The starting design is an antibody Fv modelled against an RNA-binding S4 domain-containing protein.

Target: MAHPDGAASDVPIRDASIRLGQFLKLAGLIDSGADAKSVISDGLVRVNGDVETRRGRQLRGGDVVVFDGRGARVTAG

Starting design: VH: QVQLVQSGAEVKKPGASVKVSCKASGYTFTDYIMHWVRQAPGQGLEWIGEFWIQFGKANYNEKFKSKATMTVDTSTNTAYMELSSLRSEDTAVYYCASSKTNPRFWRFDYWGQGTLVTVSS VL: DIQMTQSPSSLSASVGDRVTITCSASSSGYSAYWYQQKPGKAPKLLIYDTSKLQSGVPSRFSGSGSGTDYTFTISSLQPEDIATYYCQQFRGIGVTFGQGTKVEIK

Structure prediction before any mutation:
């Protein structure tokens, strides 16, 4: 379900952490079939304000991911 | 009611510095990113940079990396931008603007009224 | 290094006319955002994520597009719509605005 205008986008994860590439797909920031590796390696993704180029970057509760003007925060499951 | 209130107009000579303030109210300061945007007279909008208040991270447009320094004071809910080594080309209205840190879609929801900085000899 | 080219730079139209502004990005895959700026005022967001209408914005404003080409439309121009309109995109670390389109009545 799409969130309302300006609402926070909190996405729960099952484990203590999740890899950045998996989170982009889980949060719907990219299409499920899209190549997360290329958008990450191209420097188009920020984690907590910093450009992240590692697809395997571990994310934990409280981390914020932004891509192409869309965002989500990791929350504990 | 959300408000971003900026400091008043400044007149400076080339080579001086100026510090513009932007006081936020009506929302949780640390939930937002503070952006700075300038507009030279009769010209378009130009993004200077952003400050991720929750994480204490500043990111700059490369053009402004050696010109601008952004800081915040969370005890007064105020963002600052300092411009150094001012030149006549830096004459512009400077806006602060807020976007939520983790919205589904980023956007500049709130804008300050603008601060005119005039640089003349 | 993204560039946004907006067209036209200015236009003059009558009340009730359909107004169309285009914005072309130097690379594909990004969404577009549209702002209205009235003289002496800060910009105001109208359209986000290419086609989504900001809360409180009249439905005569709309946006569309994909890839590198985006369109902003006012279906029936009103006197209060006199303003300069800007497109905008995000890219990695960076925010880029188009150069603006001044819309006048008559």

Residues are numbered sequentially along each chain. Antibody residues are marked heavy-chain or light-chain, and all others are the target's. Every structure and outcome here is a computer prediction, not a lab measurement.

Heavy-chain CDR-H2 covers N48, G49, D50 and V64. CDR-H3 stretches from the target's N-terminal loop to G69, R70 and G71, while the light chain reaches D5, R46, D68 and R70. Each design modifies the best one so far, called the template.

## Design 1

Do heavy-chain R104Y and light-chain Y48F improve binding over the template?

Prediction: No, binding is on a par. In CDR-H3, tyrosine keeps arginine's backbone hydrogen bond to G71, adds one to G28 and rests against H3, G28, L29 and R70. The framework phenylalanine still touches D5 but lacks the hydroxyl that bonded to it. Gain and loss may cancel, and the template stays.

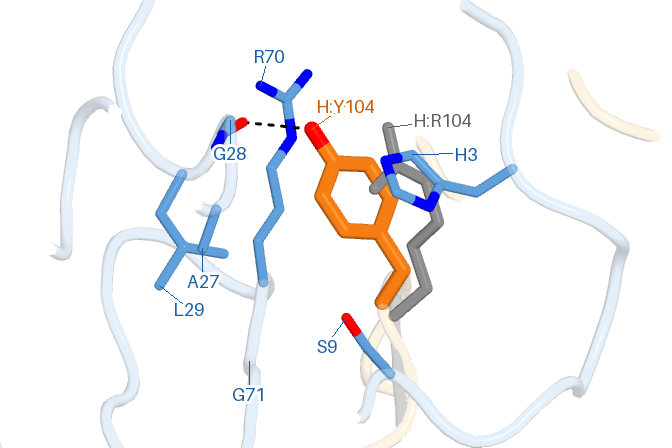
Heavy-chain R104Y near H3, G28, L29, R70 and G71, with the old side chain gray, the new one orange and target residues blue. Dashes in these pictures mark polar contacts in a single prediction; the text counts only contacts that most of the models share.

## Design 2

Do heavy-chain F105L and light-chain S31Q hurt binding?

Prediction: Yes, binding suffers badly. In the template, the CDR-H3 phenylalanine lies against R70 and the CDR-L1 serine makes a backbone hydrogen bond with D68. Losing a flat ring beside arginine could be costly, but the variant has no reliable placement to test that idea against.

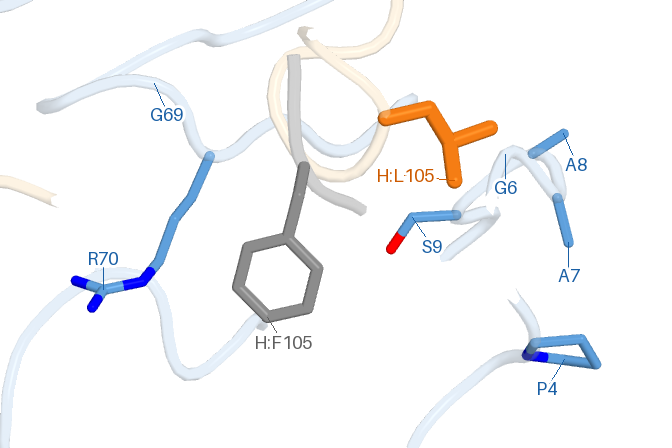
Heavy-chain F105L, overlaid on the earlier pose, near G69 and R70.

## Design 3

What is the expected outcome of heavy-chain T101V with light-chain L53M?

Prediction: Probably unchanged binding. Valine is close to threonine in shape and touches V64 just as it did. Light-chain position 53, in CDR-L2, makes no lasting contact either way. Neither substitution is kept.

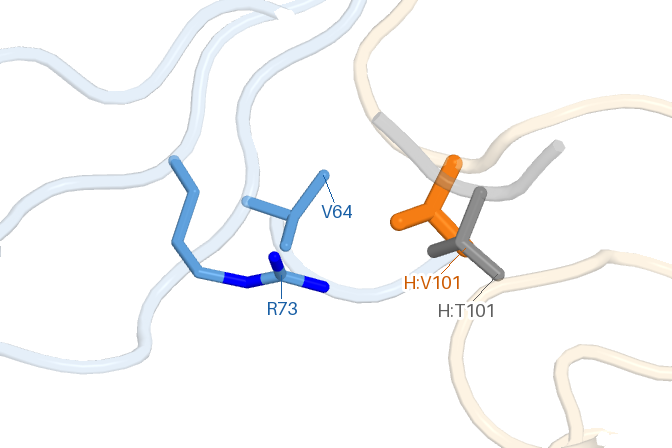
Heavy-chain T101V beside V64 and R73.

## Design 4

Do heavy-chain N59L, K100I and W106P, with light-chain D49Y, raise, lower or preserve binding?

Prediction: They lower it, and the antibody shifts. Heavy-chain L59 loses asparagine's hydrogen bond to G49, and heavy-chain I100 loses contact with G6. Proline, which has no backbone NH, gives up tryptophan's hydrogen bond to G69 and its contacts with R46 and V66. Light-chain Y49 touches R70 but cannot keep the salt bridge. Any of these losses could contribute.

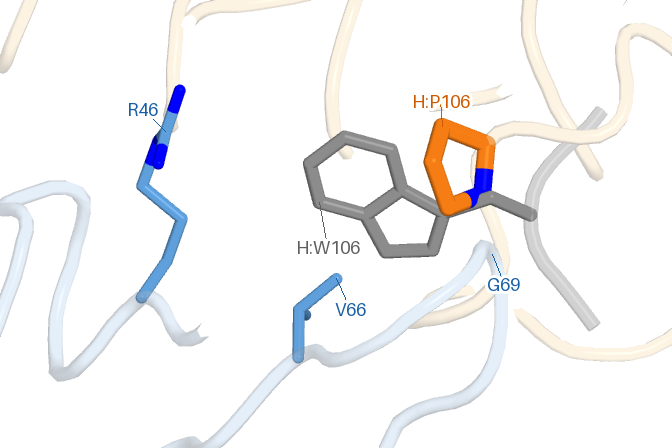
Heavy-chain W106P near R46, V66 and G69.

## Design 5

Is a design with heavy-chain F55Y and K100L and light-chain D49E and S55F better, worse or the same?

Prediction: Far worse. The original heavy-chain residues touch N48, V64 and G6, while the light-chain pair bridges to R70 and grazes D5. Two substitutions look conservative, but the model cannot place this antibody with confidence, so the cause is unclear.

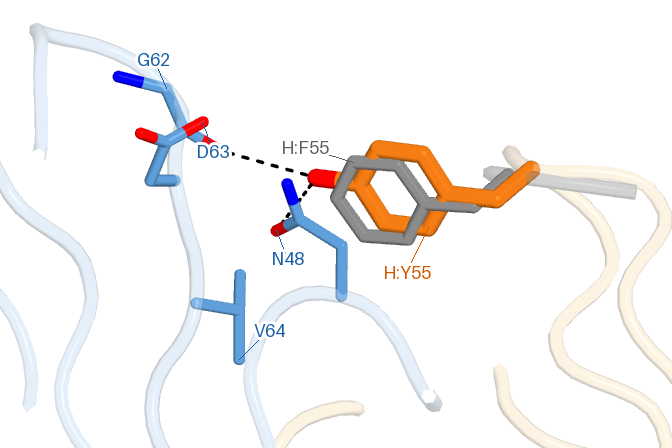
Heavy-chain F55Y near N48, G62 and V64.

## Design 6

Do heavy-chain Q54L and F55I, with light-chain Y33E and G92K, reduce binding?

Prediction: Yes, sharply, and no dependable pose emerges. Isoleucine removes the ring over N48 and V64, and leucine replaces a glutamine skimming G62. Light-chain Y33 sits near D68, and light-chain G92 bonds to R46 through its backbone, so both new charges might meet repulsion.

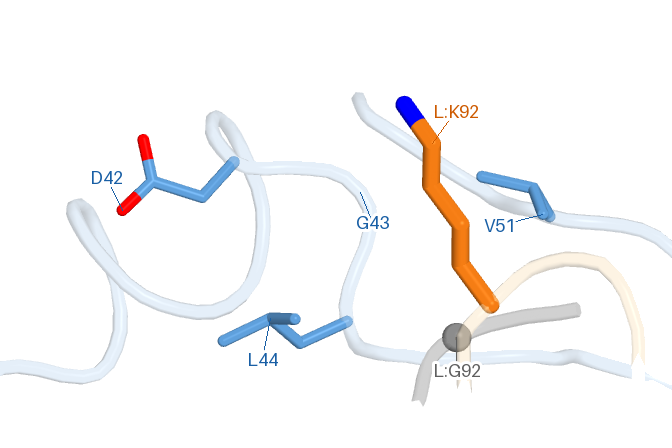
Light-chain G92K near G43, L44 and V51.

## Design 7

Does binding improve with heavy-chain E50P, N59L and R104Y plus light-chain I93Y?

Prediction: No, it declines steeply, leaving the pose uncertain. Proline removes a CDR-H2 salt bridge to R46, leucine cannot make asparagine's bond to G49, and light-chain tyrosine replaces an isoleucine nestled against R46 and V51. Heavy-chain R104Y was tolerated in design 1, so suspicion falls on the other substitutions.

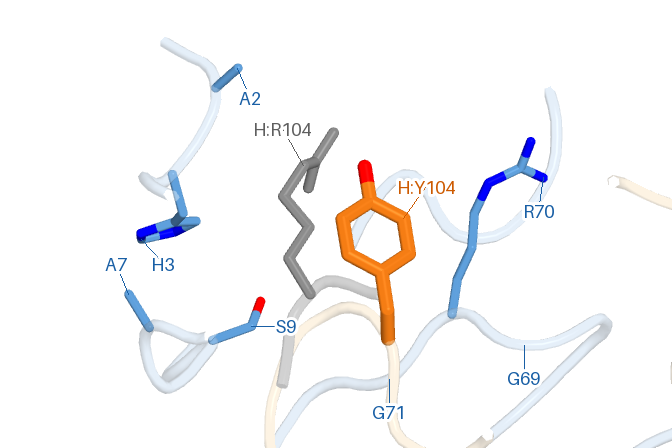
Heavy-chain R104Y, overlaid on the earlier pose, near H3, R70 and G71.

## Design 8

Would heavy-chain R104F and W106L hurt binding?

Prediction: No, they help, and this becomes the template. Phenylalanine adds contacts with H3, G28 and L29. Leucine gives up R46 but fits against V66, G69 and R70. Both backbone hydrogen bonds, to G71 and G69, survive.

The ring plausibly suits this partly hydrophobic patch. However, tyrosine reached it in design 1 without a net gain, so neither substitution can take sole credit.

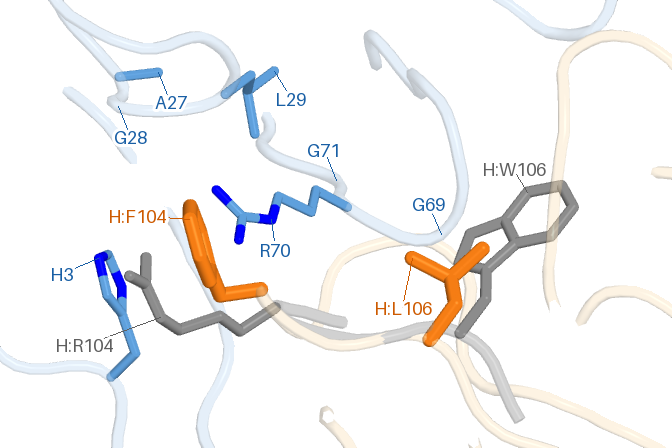
Heavy-chain R104F and W106L near H3, G28, L29, G69, R70 and G71.

## Design 9

What should we expect from light-chain Y48R and S55P?

Prediction: Probably unchanged binding. Arginine adds a salt bridge to D5, while proline loses serine's faint contact there. The pose shifts: heavy-chain D31 gains a bridge to R73, but heavy-chain F104 leaves L29. The trade appears even, and the template stays.

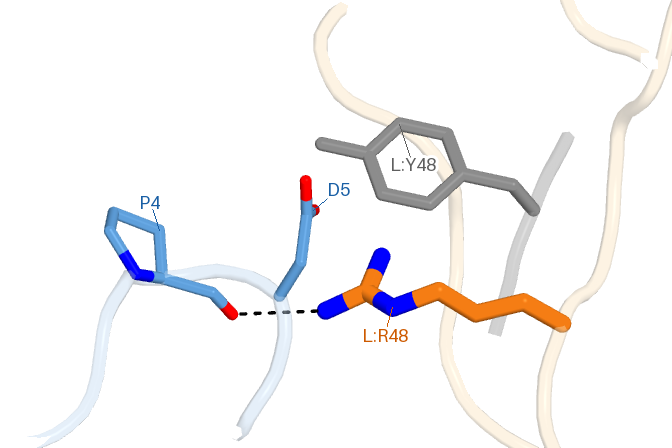
Light-chain Y48R beside P4 and D5.

## Design 10

Do heavy-chain Q54E, S99Q, N102R and P103Y raise, lower or preserve binding?

Prediction: They raise it, and all four carry forward. Glutamate gives a previously idle CDR-H2 position a salt bridge to R73. Arginine loses asparagine's contacts with A8 and D10 but adds hydrogen bonding to S9 and lies along R73, a like-charge pairing the glutamate may ease. Tyrosine only brushes the N-terminal loop, and heavy-chain position 99 remains out of contact. The bridge is an appealing explanation, though it is never tested alone.

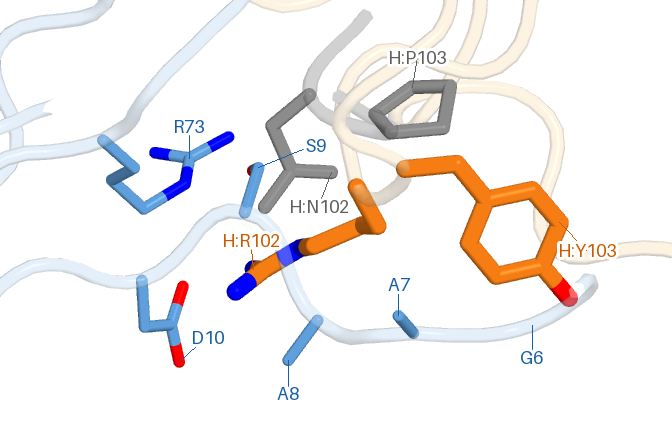
Heavy-chain N102R and P103Y near G6, A8, S9, D10 and R73.

## Design 11

Is the design with heavy-chain L106K and light-chain S55E better, worse or the same?

Prediction: Far worse. Lysine loses leucine's contacts with V66 and G69 through G71, and brings a positive charge close to R46. The antibody shifts and loses hydrogen bonds to S9. The glutamate makes no stable contact, so charge in a hydrophobic spot is the likelier problem.

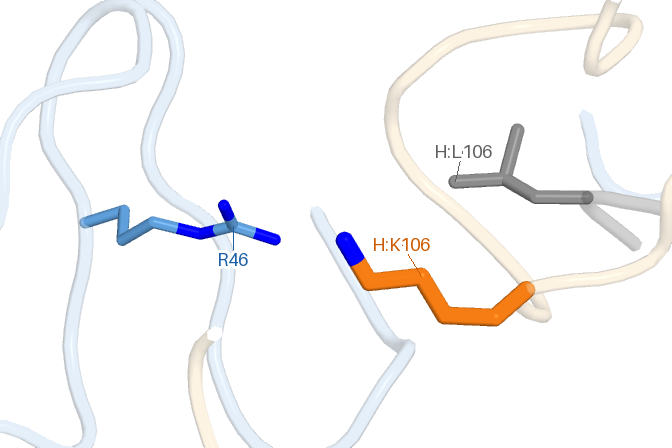
Heavy-chain L106K near R46, with the old binder overlaid on the new pose.

## Design 12

Do heavy-chain R102I and R107A reduce binding?

Prediction: Yes, they reduce it. Isoleucine touches A8 but loses the hydrogen bonds to S9, and alanine drops the salt bridge to D5. Heavy-chain F104 also loses its backbone bond to G71, suggesting that these polar contacts help hold CDR-H3 in place.

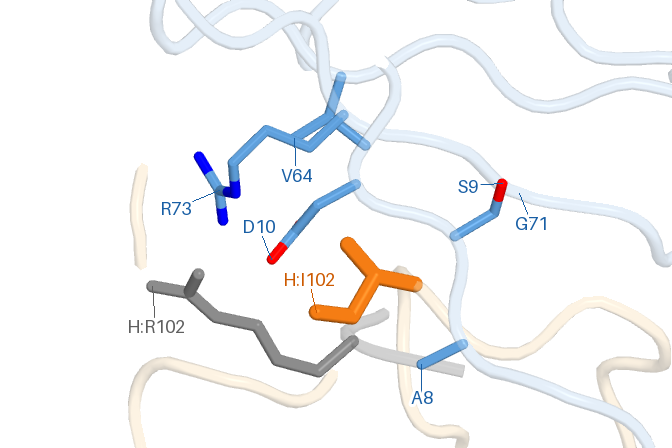
Heavy-chain R102I near A8, S9, G71 and R73.

## Design 13

Do heavy-chain W52Y, F55I, Y103L and F104L improve on the template?

Prediction: No, binding falls a long way. The template's tryptophan spans R46, N48, G49, V64 and V66, and its phenylalanines cover N48 and V64 in CDR-H2, and the L29 patch in CDR-H3. The tyrosine makes only light contact. Shrinking all four probably removes too much surface, though there is no trustworthy pose to check.

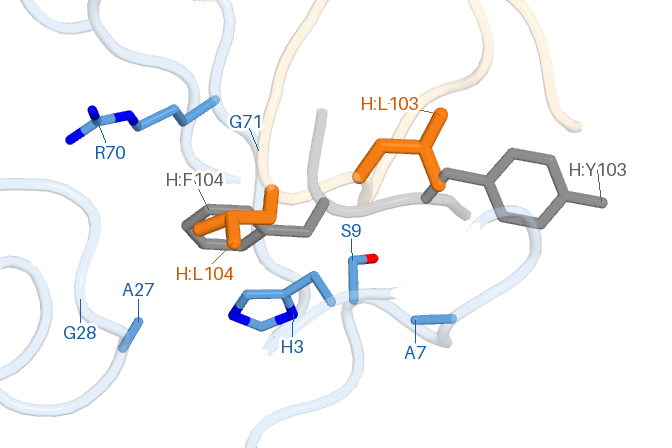
Heavy-chain F104L and Y103L, overlaid on the earlier pose, near H3, S9, G28 and R70.

## Design 14

Do heavy-chain Y103P and L106W hurt binding?

Prediction: Yes, severely, although both restore starting residues. Proline just skims S9. Tryptophan touches V66 and G69 but lacks leucine's backbone bond and its contacts with R70 and G71. The pose moves and hydrogen bonds to S9 disappear, so what suited the original loop may not suit the remodelled one.

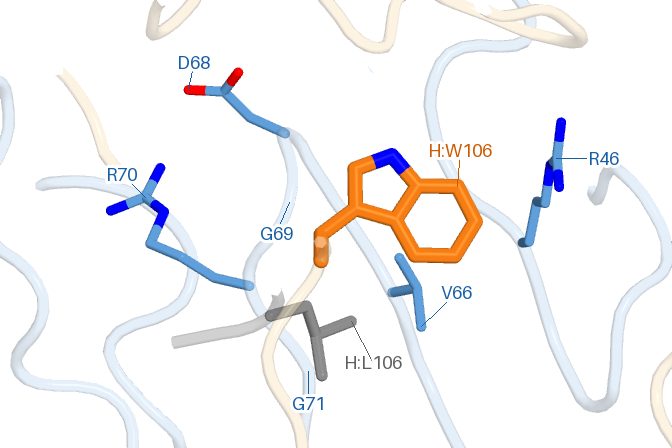
Heavy-chain L106W near V66, G69, R70 and G71.

## Design 15

What is the expected outcome of heavy-chain R107K with light-chain A32S?

Prediction: Probably improved binding, making this the template. Lysine keeps the D5 salt bridge, and CDR-L1 position 32 stays off the target, so direct contacts do not explain the gain. The loops may settle better: heavy-chain T101 now touches V64, light-chain Y48 touches D5, and light-chain I93 forms a backbone hydrogen bond with R46.

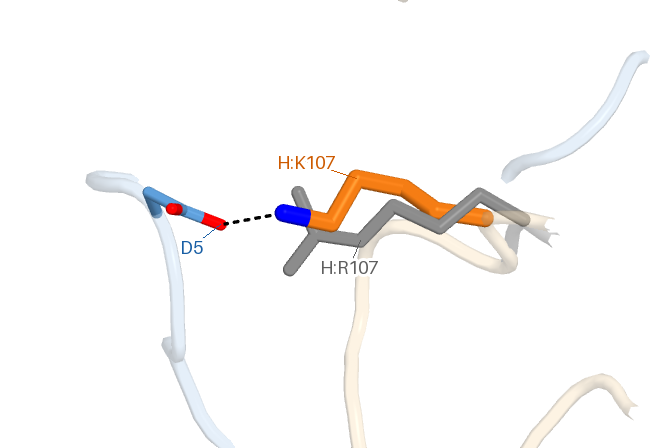
Heavy-chain R107K beside D5.

## Design 16

Do heavy-chain F55W and light-chain I93T raise, lower or preserve binding?

Prediction: They preserve it, and the template stays. Tryptophan covers N48 and V64 as phenylalanine did. Threonine in CDR-L3 loses V51 and only grazes R46, so either those contacts matter little or the larger ring compensates.

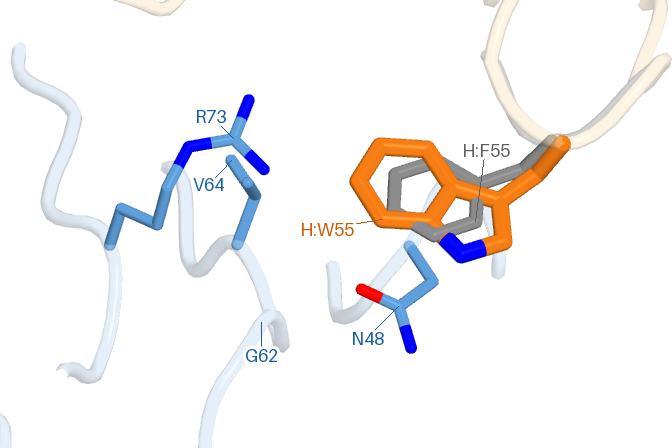
Heavy-chain F55W near N48 and V64.

## What this target wants

Design 15 is the best overall and is predicted to bind far better than the start. It carries heavy-chain Q54E, S99Q, N102R, P103Y, R104F, W106L and R107K, plus light-chain A32S.

Final design: VH: QVQLVQSGAEVKKPGASVKVSCKASGYTFTDYIMHWVRQAPGQGLEWIGEFWIEFGKANYNEKFKSKATMTVDTSTNTAYMELSSLRSEDTAVYYCASQKTRYFFLKFDYWGQGTLVTVSS VL: DIQMTQSPSSLSASVGDRVTITCSASSSGYSSYWYQQKPGKAPKLLIYDTSKLQSGVPSRFSGSGSGTDYTFTISSLQPEDIATYYCQQFRGIGVTFGQGTKVEIK

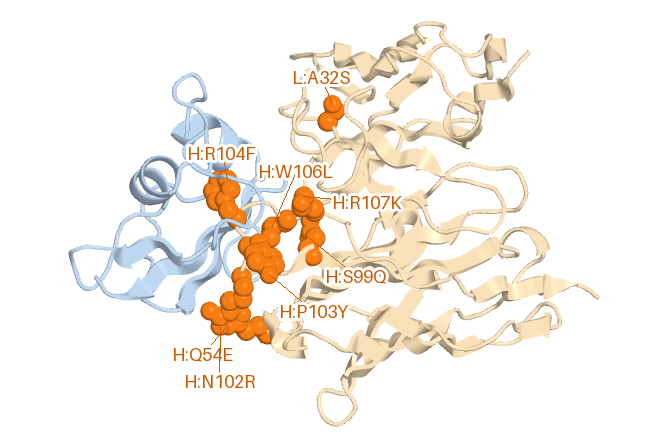
The final complex, with the target pale blue, the binder pale orange and side chains that differ from the start as orange spheres.

The predictions favor a hydrophobic center, though every substitution was tested alongside others. Heavy-chain W52 and an aromatic at heavy-chain 55 cover the surface around V64. In CDR-H3, heavy-chain F104 meets the L29 patch, heavy-chain F105 lies against R70, and heavy-chain L106 fits beside V66. Backbone hydrogen bonds to S9, G69 and G71 hold that loop down.

Around this center, they favor complementary charges. Heavy-chain E50 and E54 pair with R46 and R73, and light-chain D49 with R70. Heavy-chain K57, R102 and K107 pair with D50, D10 and D5.

The models argue against lysine or proline at heavy-chain 106, shrinking several aromatics at once, and stripping away the polar links to R46, S9 and D5.